# Side-chain swaps in a minibinder against the cation transport regulator ChaB

## The starting design and its interface

The target was the cation transport regulator ChaB from Oscillatoriaceae, or possibly one domain of it, and the binder was a helical minibinder of 87 residues. All structures and outcomes described here are computational predictions, and none has been tested by experiment.

Target sequence: MAVKLEDLSPEVREQLTDGSEQYFLAAFNSAYENGMDEESAMNVAWNSLGVNFEKGQDGKWHKKPEEPGIHYKAVTSGGN

Starting binder sequence: SSLKELKEYMEELMEEARRAFEKAVENGDEELLKKAQKDAIKDFRDIAKLFPDISKKDLKKVTEDFLTFVILLRIEHKEIIEELKNQ

This is the structural model for those sequences.
Amino acid sequence: MAVKLEDLSPEVREQLTDGSEQYFLAAFNSAYENGMDEESAMNVAWNSLGVNFEKGQDGKWHKKPEEPGIHYKAVTSGGN
Amino acid sequence: SSLKELKEYMEELMEEARRAFEKAVENGDEELLKKAQKDAIKDFRDIAKLFPDISKKDLKKVTEDFLTFVILLRIEHKEIIEELKNQ
């Protein structure tokens, strides 16, 4: 069963803005549906945000400037 | 070590996933993105079974890293498909 925004704790929800909430949920549900436990799915969801969003001084995740090729290098060590 | 070997396979699976996602973008096919993600995760889990001596903690971390990569890559390629539809 897919997790919805209202199913997230207030602590998580208040950090999500600028479309990051949909991104977070998509990543969480993908990880969970692919067999990860809730803790791991949460970690995957947070890690996924860090490439395209950045946490501002307001404590919320905002969109980064768009450079697609550079962002996924930050998720992995470049593994070639 | 077994963990090092698993990470080497992981890097190969990451490259394979990247190529599959690029093909999906070329075809404008979001269902191919979903399939490529599912296949990559399945392949990773199958390969991880070859290393039963890796600790549960290390395996959990490596699995999180792999899924993070694959899921993020799928999302980025889906955005590219949508961007191309909008020109």

The binder lay against a mostly helical surface of the target, chiefly through its third helix. Near one end of that helix, binder Lys60 formed salt bridges with target Asp37 and Glu39. Binder Glu64 hydrogen-bonded to target Ser40 and Asn43 and also rested against Met36 and Val44. Farther along, binder Leu67 met target Ala31 and Met36, binder Thr68 met target Asn47, and binder Ile71 covered target Ala27, Ser30 and Ala31. Binder Leu72 and Ile75 reached target Val51 and Tyr23, respectively.

From the second helix, binder Ile41 leaned on target Asn34, and binder Arg45 hydrogen-bonded to that residue's backbone.

Each trial made swaps in the working design, meaning the best binder so far, and was compared with it. Every swap refers to a binder residue.

## The C-terminal half of the third helix

Trial 1 paired Glu11Asn with Phe69Tyr and was predicted to be neutral. Binder position 11, in the first helix, had no lasting contact with the target in either form. Binder Phe69 had only grazed target Val75, whereas the tyrosine lay against target Thr76. This peripheral contact brought no evident advantage, and the starting sequence remained the working design.

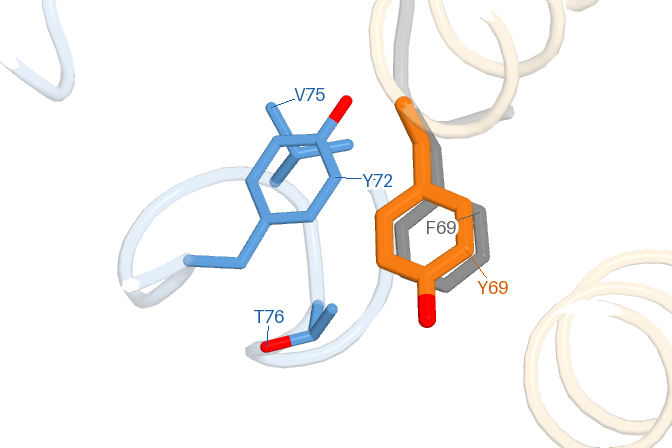
Phe69Tyr near target Tyr72, Val75 and Thr76, with the old side chain in gray, the new one in orange and target residues in blue. In every panel, a dashed line is a polar contact in that particular model; the text counts only contacts that most of the models share.

In trial 2, Leu73His and Glu79Pro left predicted binding about the same. Neither leucine nor histidine at binder position 73 engaged the target steadily. The proline lost the faint contact of binder Glu79 with target Tyr23, while binder Gln37 gained a hydrogen bond to target Ser30. Proline usually disrupts helices, but may have been tolerated this close to the chain's end. Neither swap was kept.

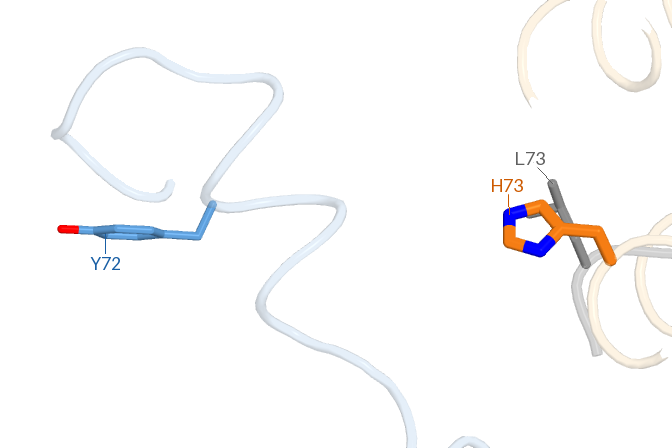
Leu73His beside target Tyr72.

Trial 3, with Ile41Gln and Leu72Phe, was predicted to bind far worse. Binder Ile41 had rested on target Asn34 and binder Leu72 on target Val51, but the variant could not be placed reliably, so its contacts were unknown. An aromatic ring may have been too bulky beside Val51, or glutamine may have removed useful nonpolar packing from the second helix. The pair was discarded without separating these possibilities.

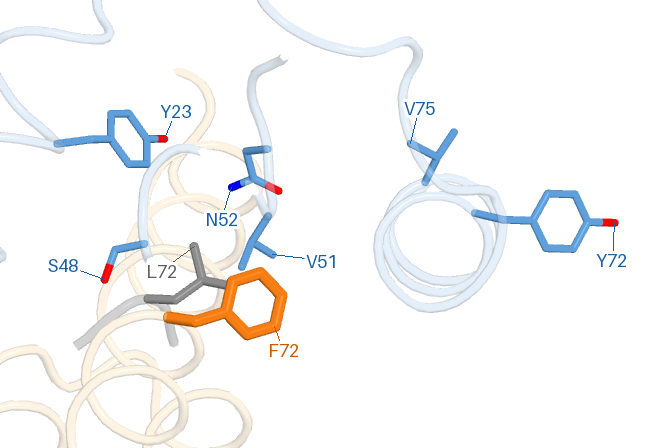
Leu72Phe among target Tyr23, Ser48, Val51 and Asn52.

## Around the target's Met36 loop

Trial 4 introduced Glu64Lys and Glu79Asp, and predicted binding was weaker, with no dependable binding position. Binder Glu79 had been marginal, whereas binder Glu64 had hydrogen-bonded to target Ser40 and Asn43. A carboxylate accepts hydrogen bonds and a lysine ammonium group can only donate them, which made position 64 the likelier source of the loss. The working design was unchanged.

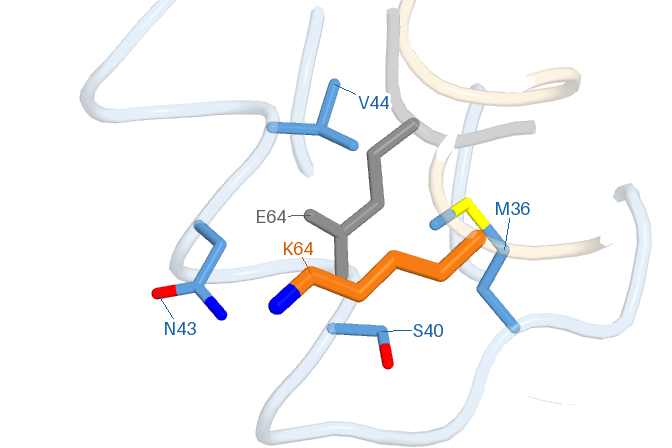
Glu64Lys facing target Met36, Ser40, Asn43 and Val44.

The swaps of trial 5, Leu67Phe and Leu73Ile, were together predicted to be neutral. Binder Phe67 kept the leucine's contacts with target Ala31 and Met36 and extended to Asn34 and Val44, while binder position 73 still had no steady partner. This largely nonpolar patch appeared to have room for a ring, but wider contact did not itself improve the prediction. The variant was not adopted.

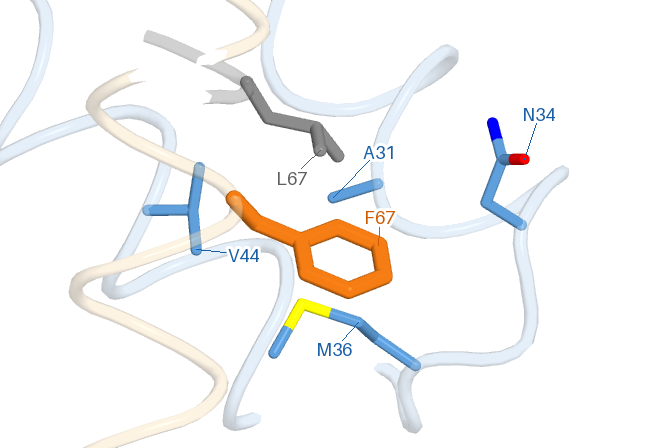
Leu67Phe against target Ala31, Asn34, Met36 and Val44.

With Gln37Gly and Glu76Arg, the binder of trial 6 was predicted to bind worse. Glycine removed the light contacts of binder Gln37 with target Ser30 and Asn34. Binder Glu76 had brushed target Val51, Asn52, His71 and Tyr72, and the arginine settled against Tyr72. Elsewhere, binder Lys60 lost its salt bridge to target Asp37. That loss could have contributed, as could the poor helix-forming tendency of glycine, and both swaps were dropped.

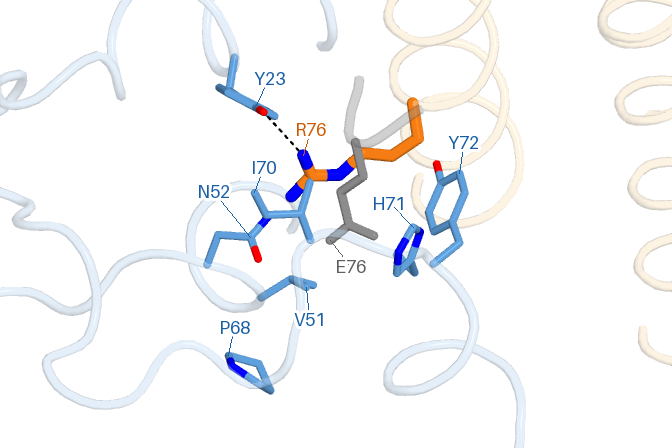
Glu76Arg near target Tyr23, Val51, Asn52, His71 and Tyr72.

Trial 7 combined Lys60Arg with Leu67Phe, and predicted binding was stronger. Binder Arg60 preserved the salt bridges to target Asp37 and Glu39 and added a hydrogen bond to Ser40. Binder Phe67 covered target Val44 as well as Ala31 and Met36. A guanidinium group can donate hydrogen bonds in several directions, which suits neighboring acids and a hydroxyl. Since Leu67Phe had been part of a neutral pair in trial 5, the arginine was the likelier contributor, although it was not tested alone. Both swaps entered the working design.

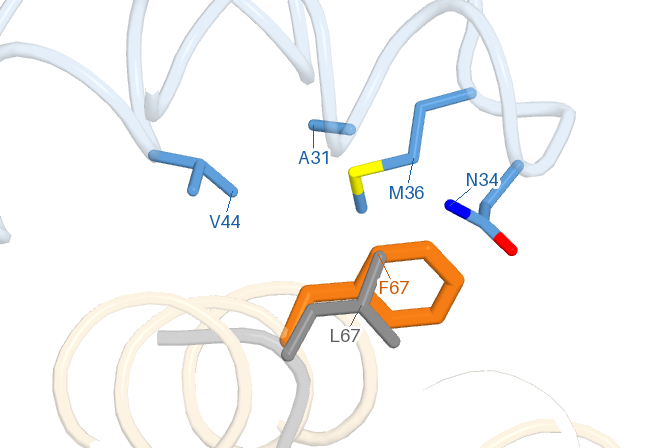
Leu67Phe in the patch formed by target Ala31, Asn34, Met36 and Val44.

## The middle of the third helix

Thr68Asn and Glu83Arg, in trial 8, were predicted to be strongly deleterious. Binder Thr68 had been seated against target Asn47 and Ser48, while binder Glu83 had no regular contact. The variant had no reliable placement. Asparagine lacks the branched shape and methyl group of threonine and may have fitted this central site poorly, though an effect of the charge reversal at position 83 could not be excluded. Neither swap was retained.

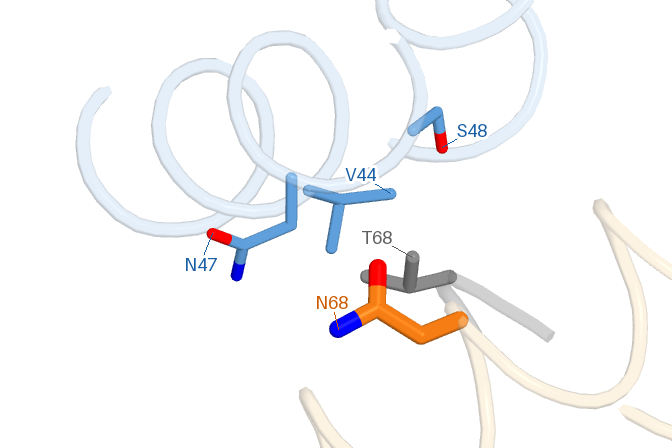
Thr68Asn opposite target Val44, Asn47 and Ser48.

Trial 9 made Glu64Leu and Leu72Glu and was predicted to bind much worse, again without a trustworthy arrangement of the two chains. Leucine could not reproduce the hydrogen bonds from binder Glu64 to target Ser40 and Asn43. Glutamate put a charge where binder Leu72 had lain against target Tyr23 and Val51. Either mismatch might have been enough, and the design from trial 7 stood.

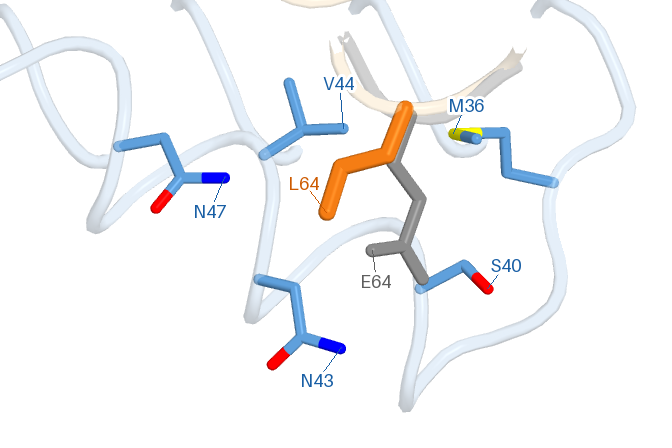
Glu64Leu near target Met36, Ser40, Asn43 and Val44, with the variant laid onto the earlier design's pose.

In trial 10, Ile71Met and His77Asp gave weaker predicted binding. Binder Met71 still touched target Ala27 and Ser30 but exchanged Ala31 for Val44. The binder shifted, and its Leu72 lost contact with target Tyr23. Binder position 77 had no steady contact before or after. The small target side chains here probably form a shallow surface that suits compact isoleucine better than long, flexible methionine. The pair was set aside.

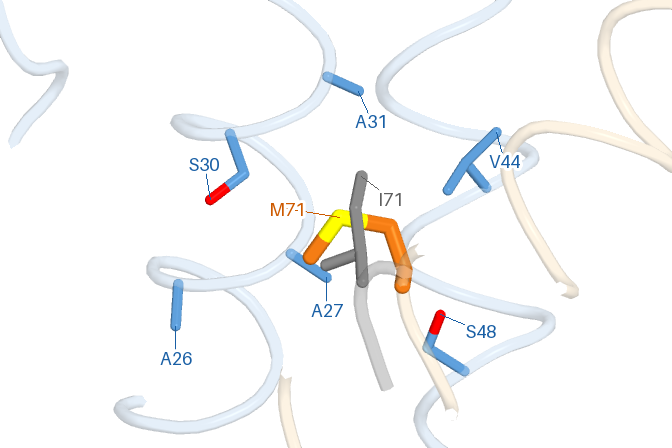
Ile71Met over target Ala27, Ser30, Ala31 and Val44.

Predicted binding was essentially unchanged by Lys38Arg and Leu73Gln in trial 11. At binder position 38, in the second helix, arginine skimmed target Asn34 just as lysine had. Binder Gln73 gave up a contact that the leucine made with target Tyr72 in this working design, at no apparent cost. Both positions seemed peripheral, and the swaps were not carried forward.

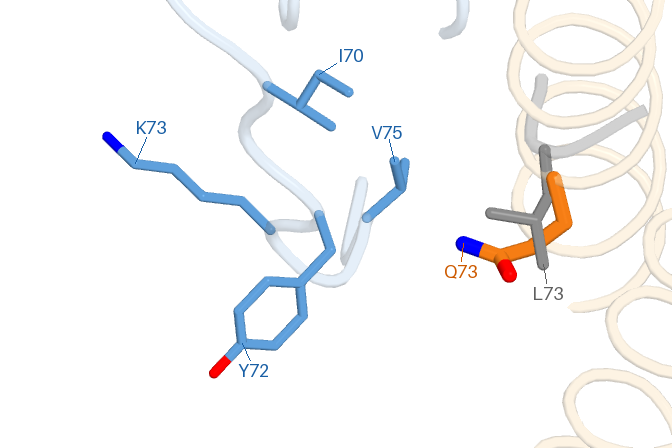
Leu73Gln near target Ile70, Tyr72, Lys73 and Val75.

## The polar patch around target Ser40

Trial 12 tested Glu22Gln with Arg60Leu, a pair predicted to be deleterious. Binder position 22, in the first helix, stayed out of steady contact. Binder Leu60 made only glancing contact with target Ser40, losing the arginine's hydrogen bond there and its salt bridges to Asp37 and Glu39. Removing the positive partner of this acidic patch was the most plausible explanation, and the working design kept Arg60.

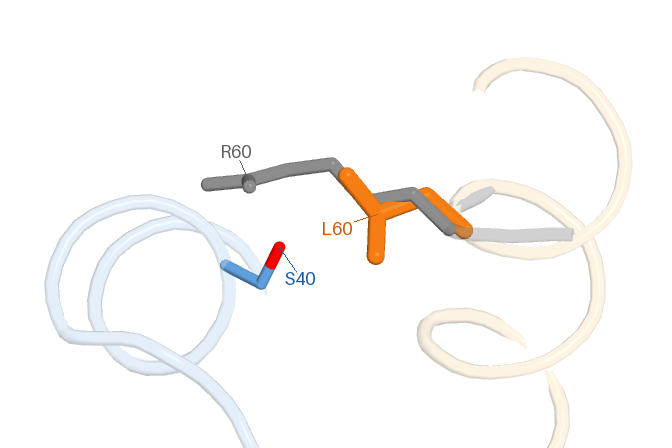
Arg60Leu beside target Ser40, with the old binder laid onto the new pose.

The variant of trial 13, carrying Glu64Lys and Glu76Ser, was predicted to bind far worse and could not be positioned with confidence. Binder Glu76 had only brushed target Ile70, His71 and Tyr72, while binder Glu64 had been hydrogen-bonded to target Ser40 and Asn43. Lysine at position 64 had now accompanied a loss with different partner swaps, strengthening the inference that this site needed a hydrogen-bond acceptor. The variant was rejected.

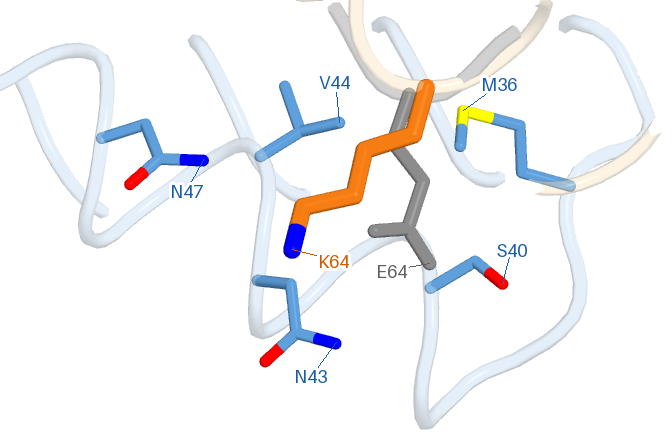
Glu64Lys opposite target Ser40, Asn43, Val44 and Asn47.

For Glu64Phe and Glu76Asn in trial 14, predicted binding was much weaker. No reliable binding position emerged, so the replacements for the light contacts of binder Glu76 and the hydrogen bonds of binder Glu64 were unknown. Phenylalanine, like lysine and leucine, has no side-chain acceptor to offer target Ser40 and Asn43. That common deficit fitted every variant at position 64, although each included another swap. The working design stayed as it was.

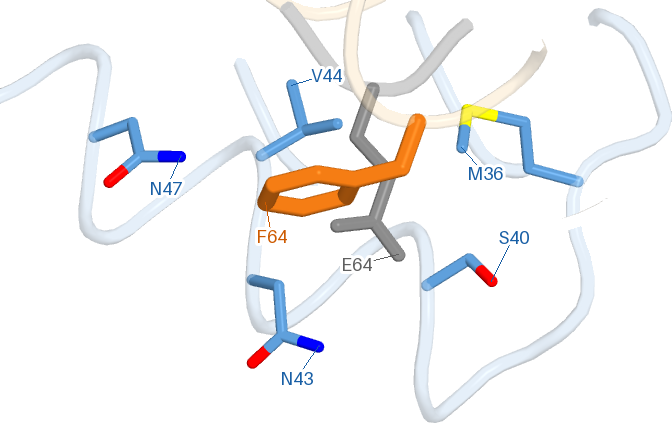
Glu64Phe near target Met36, Ser40, Asn43 and Val44.

## The surfaces around target Val51 and Ser30

Trial 15 brought together Phe69Tyr and Leu72Thr and was predicted to bind far better. Binder Tyr69 only grazed target Val75, on which the phenylalanine had rested. Binder Thr72 kept the leucine's contact with target Val51, left Tyr23 and gained Ser48. A small side chain bearing both a methyl and a hydroxyl plausibly suited a site shared by valine and serine, although no hydrogen bond was seen from it. The neutral pair containing Phe69Tyr in trial 1 pointed toward the threonine, without isolating it. This variant became the working design.

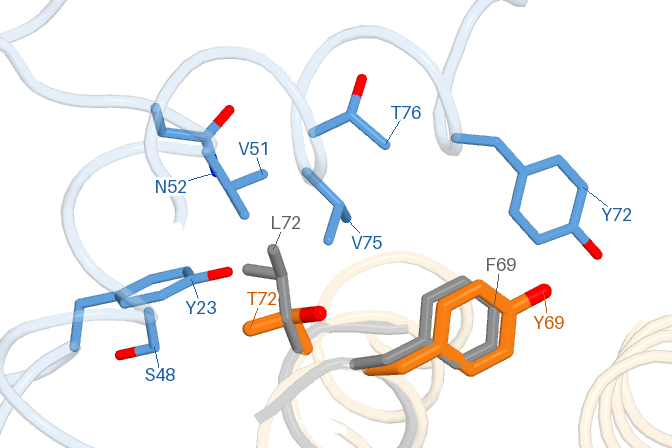
Leu72Thr and Phe69Tyr near target Tyr23, Ser48, Val51, Val75 and Thr76.

Glu22Ala and Gln37Met, the swaps of trial 16, were predicted to be beneficial. Binder position 22 again had no steady contact. Binder Gln37 had hydrogen-bonded to target Ser30 in the working design, whereas the methionine merely brushed target Asn34. The contacts did not explain the gain. Alanine and methionine both favor helices, so an effect on the binder's own fold was conceivable. Both swaps were kept.

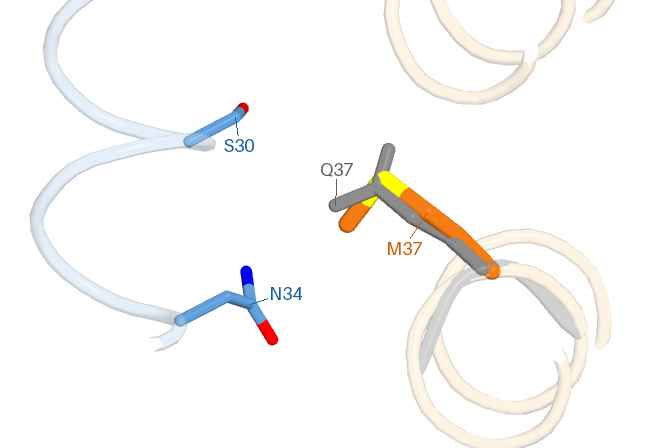
Gln37Met next to target Ser30 and Asn34.

In trial 17, the binder with Lys38Arg and Thr72Ile was predicted to bind worse. Binder position 38 remained in faint contact with target Asn34. Binder Ile72 met target Ser48 and Val51, as threonine had, and binder Met37 gained contact with target Ser30. The contacts thus showed no obvious loss. Because Lys38Arg had been tolerated in trial 11, the extra bulk or missing hydroxyl of isoleucine was the more likely cause. The working design retained Lys38 and Thr72.

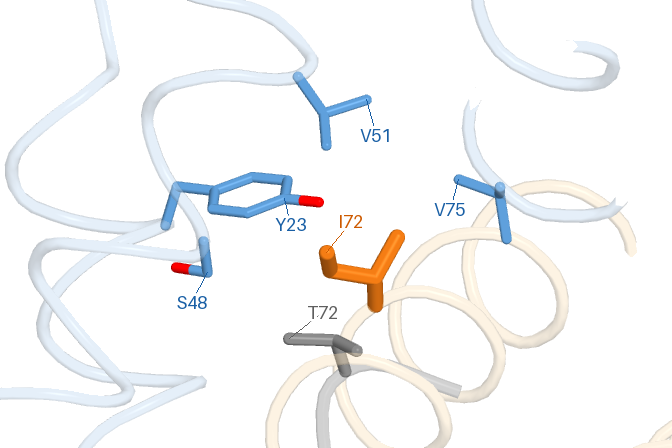
Thr72Ile among target Tyr23, Ser48, Val51 and Val75.

Trial 18 combined Ile71Met with Glu79Leu, and predicted binding was far weaker. Binder Met71 stayed on target Ser30 and Ala31 but lost Ala27, and binder Leu79 lost the slight contact of glutamate with target Tyr23. A new hydrogen bond from binder Arg74 to target Ser30 did not make up the difference. As in trial 10, methionine covered only part of the surface that isoleucine had, suggesting a poorer fit. The swaps were discarded.

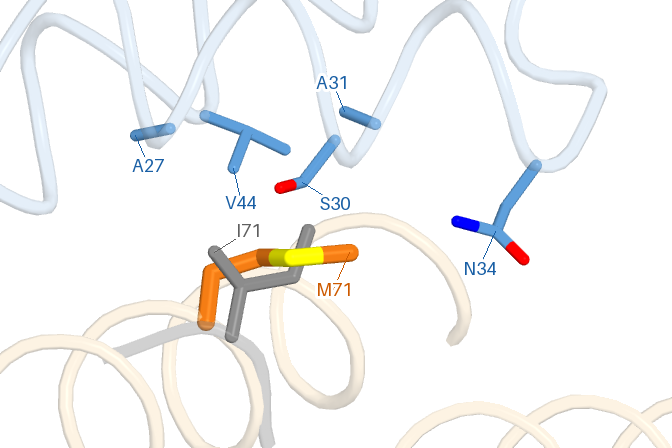
Ile71Met against target Ala27, Ser30, Ala31 and Asn34.

## The final design

The best design was that of trial 16, which carried Glu22Ala, Gln37Met, Lys60Arg, Leu67Phe, Phe69Tyr and Leu72Thr. It was predicted to bind far better than the starting design, and its interface was modelled with confidence.

Final binder sequence: SSLKELKEYMEELMEEARRAFAKAVENGDEELLKKAMKDAIKDFRDIAKLFPDISKKDLRKVTEDFFTYVITLRIEHKEIIEELKNQ

In this complex, binder Ile75 lay across target Tyr23, Ala26 and Ala27. Binder Glu76, initially marginal, hydrogen-bonded to target Tyr23 and Asn52 and rested against Val51.

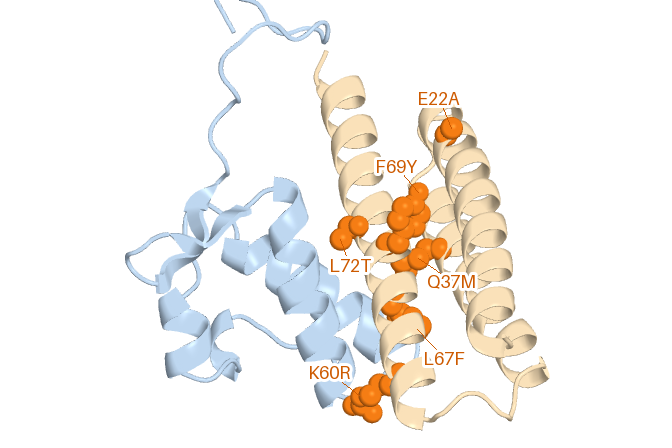
The whole final complex, with the target in pale blue, the binder in pale orange and side chains that differ from the start as orange spheres.

## What the target wants from a binder

The predictions favored a helix with charged residues at the ends of its contact face and closely fitted side chains between them. Binder position 60 called for a positive charge, preferably arginine, to meet target Asp37, Glu39 and Ser40. Position 64 called for glutamate to hydrogen-bond with target Ser40 and Asn43. Position 67 accepted leucine or phenylalanine over target Ala31 and Met36.

Farther along the binder, the favored residues were compact and branched: Thr68 against target Asn47, Ile71 over target Ala27, Ser30 and Ala31, and Thr72 beside target Ser48 and Val51. Binder Ile75 and Glu76 completed the face at target Tyr23, with Ile41 and Arg45 supporting it at target Asn34, although Ile75 and Arg45 were never varied. Binder position 73 tolerated varied side chains.

Since swaps always came in pairs, these preferences remained inferences. The predictions argued most consistently against replacing binder Glu64 with lysine, leucine or phenylalanine, and against methionine at position 71. They also disfavored leucine at binder position 60, asparagine at 68, and large or charged side chains at 72.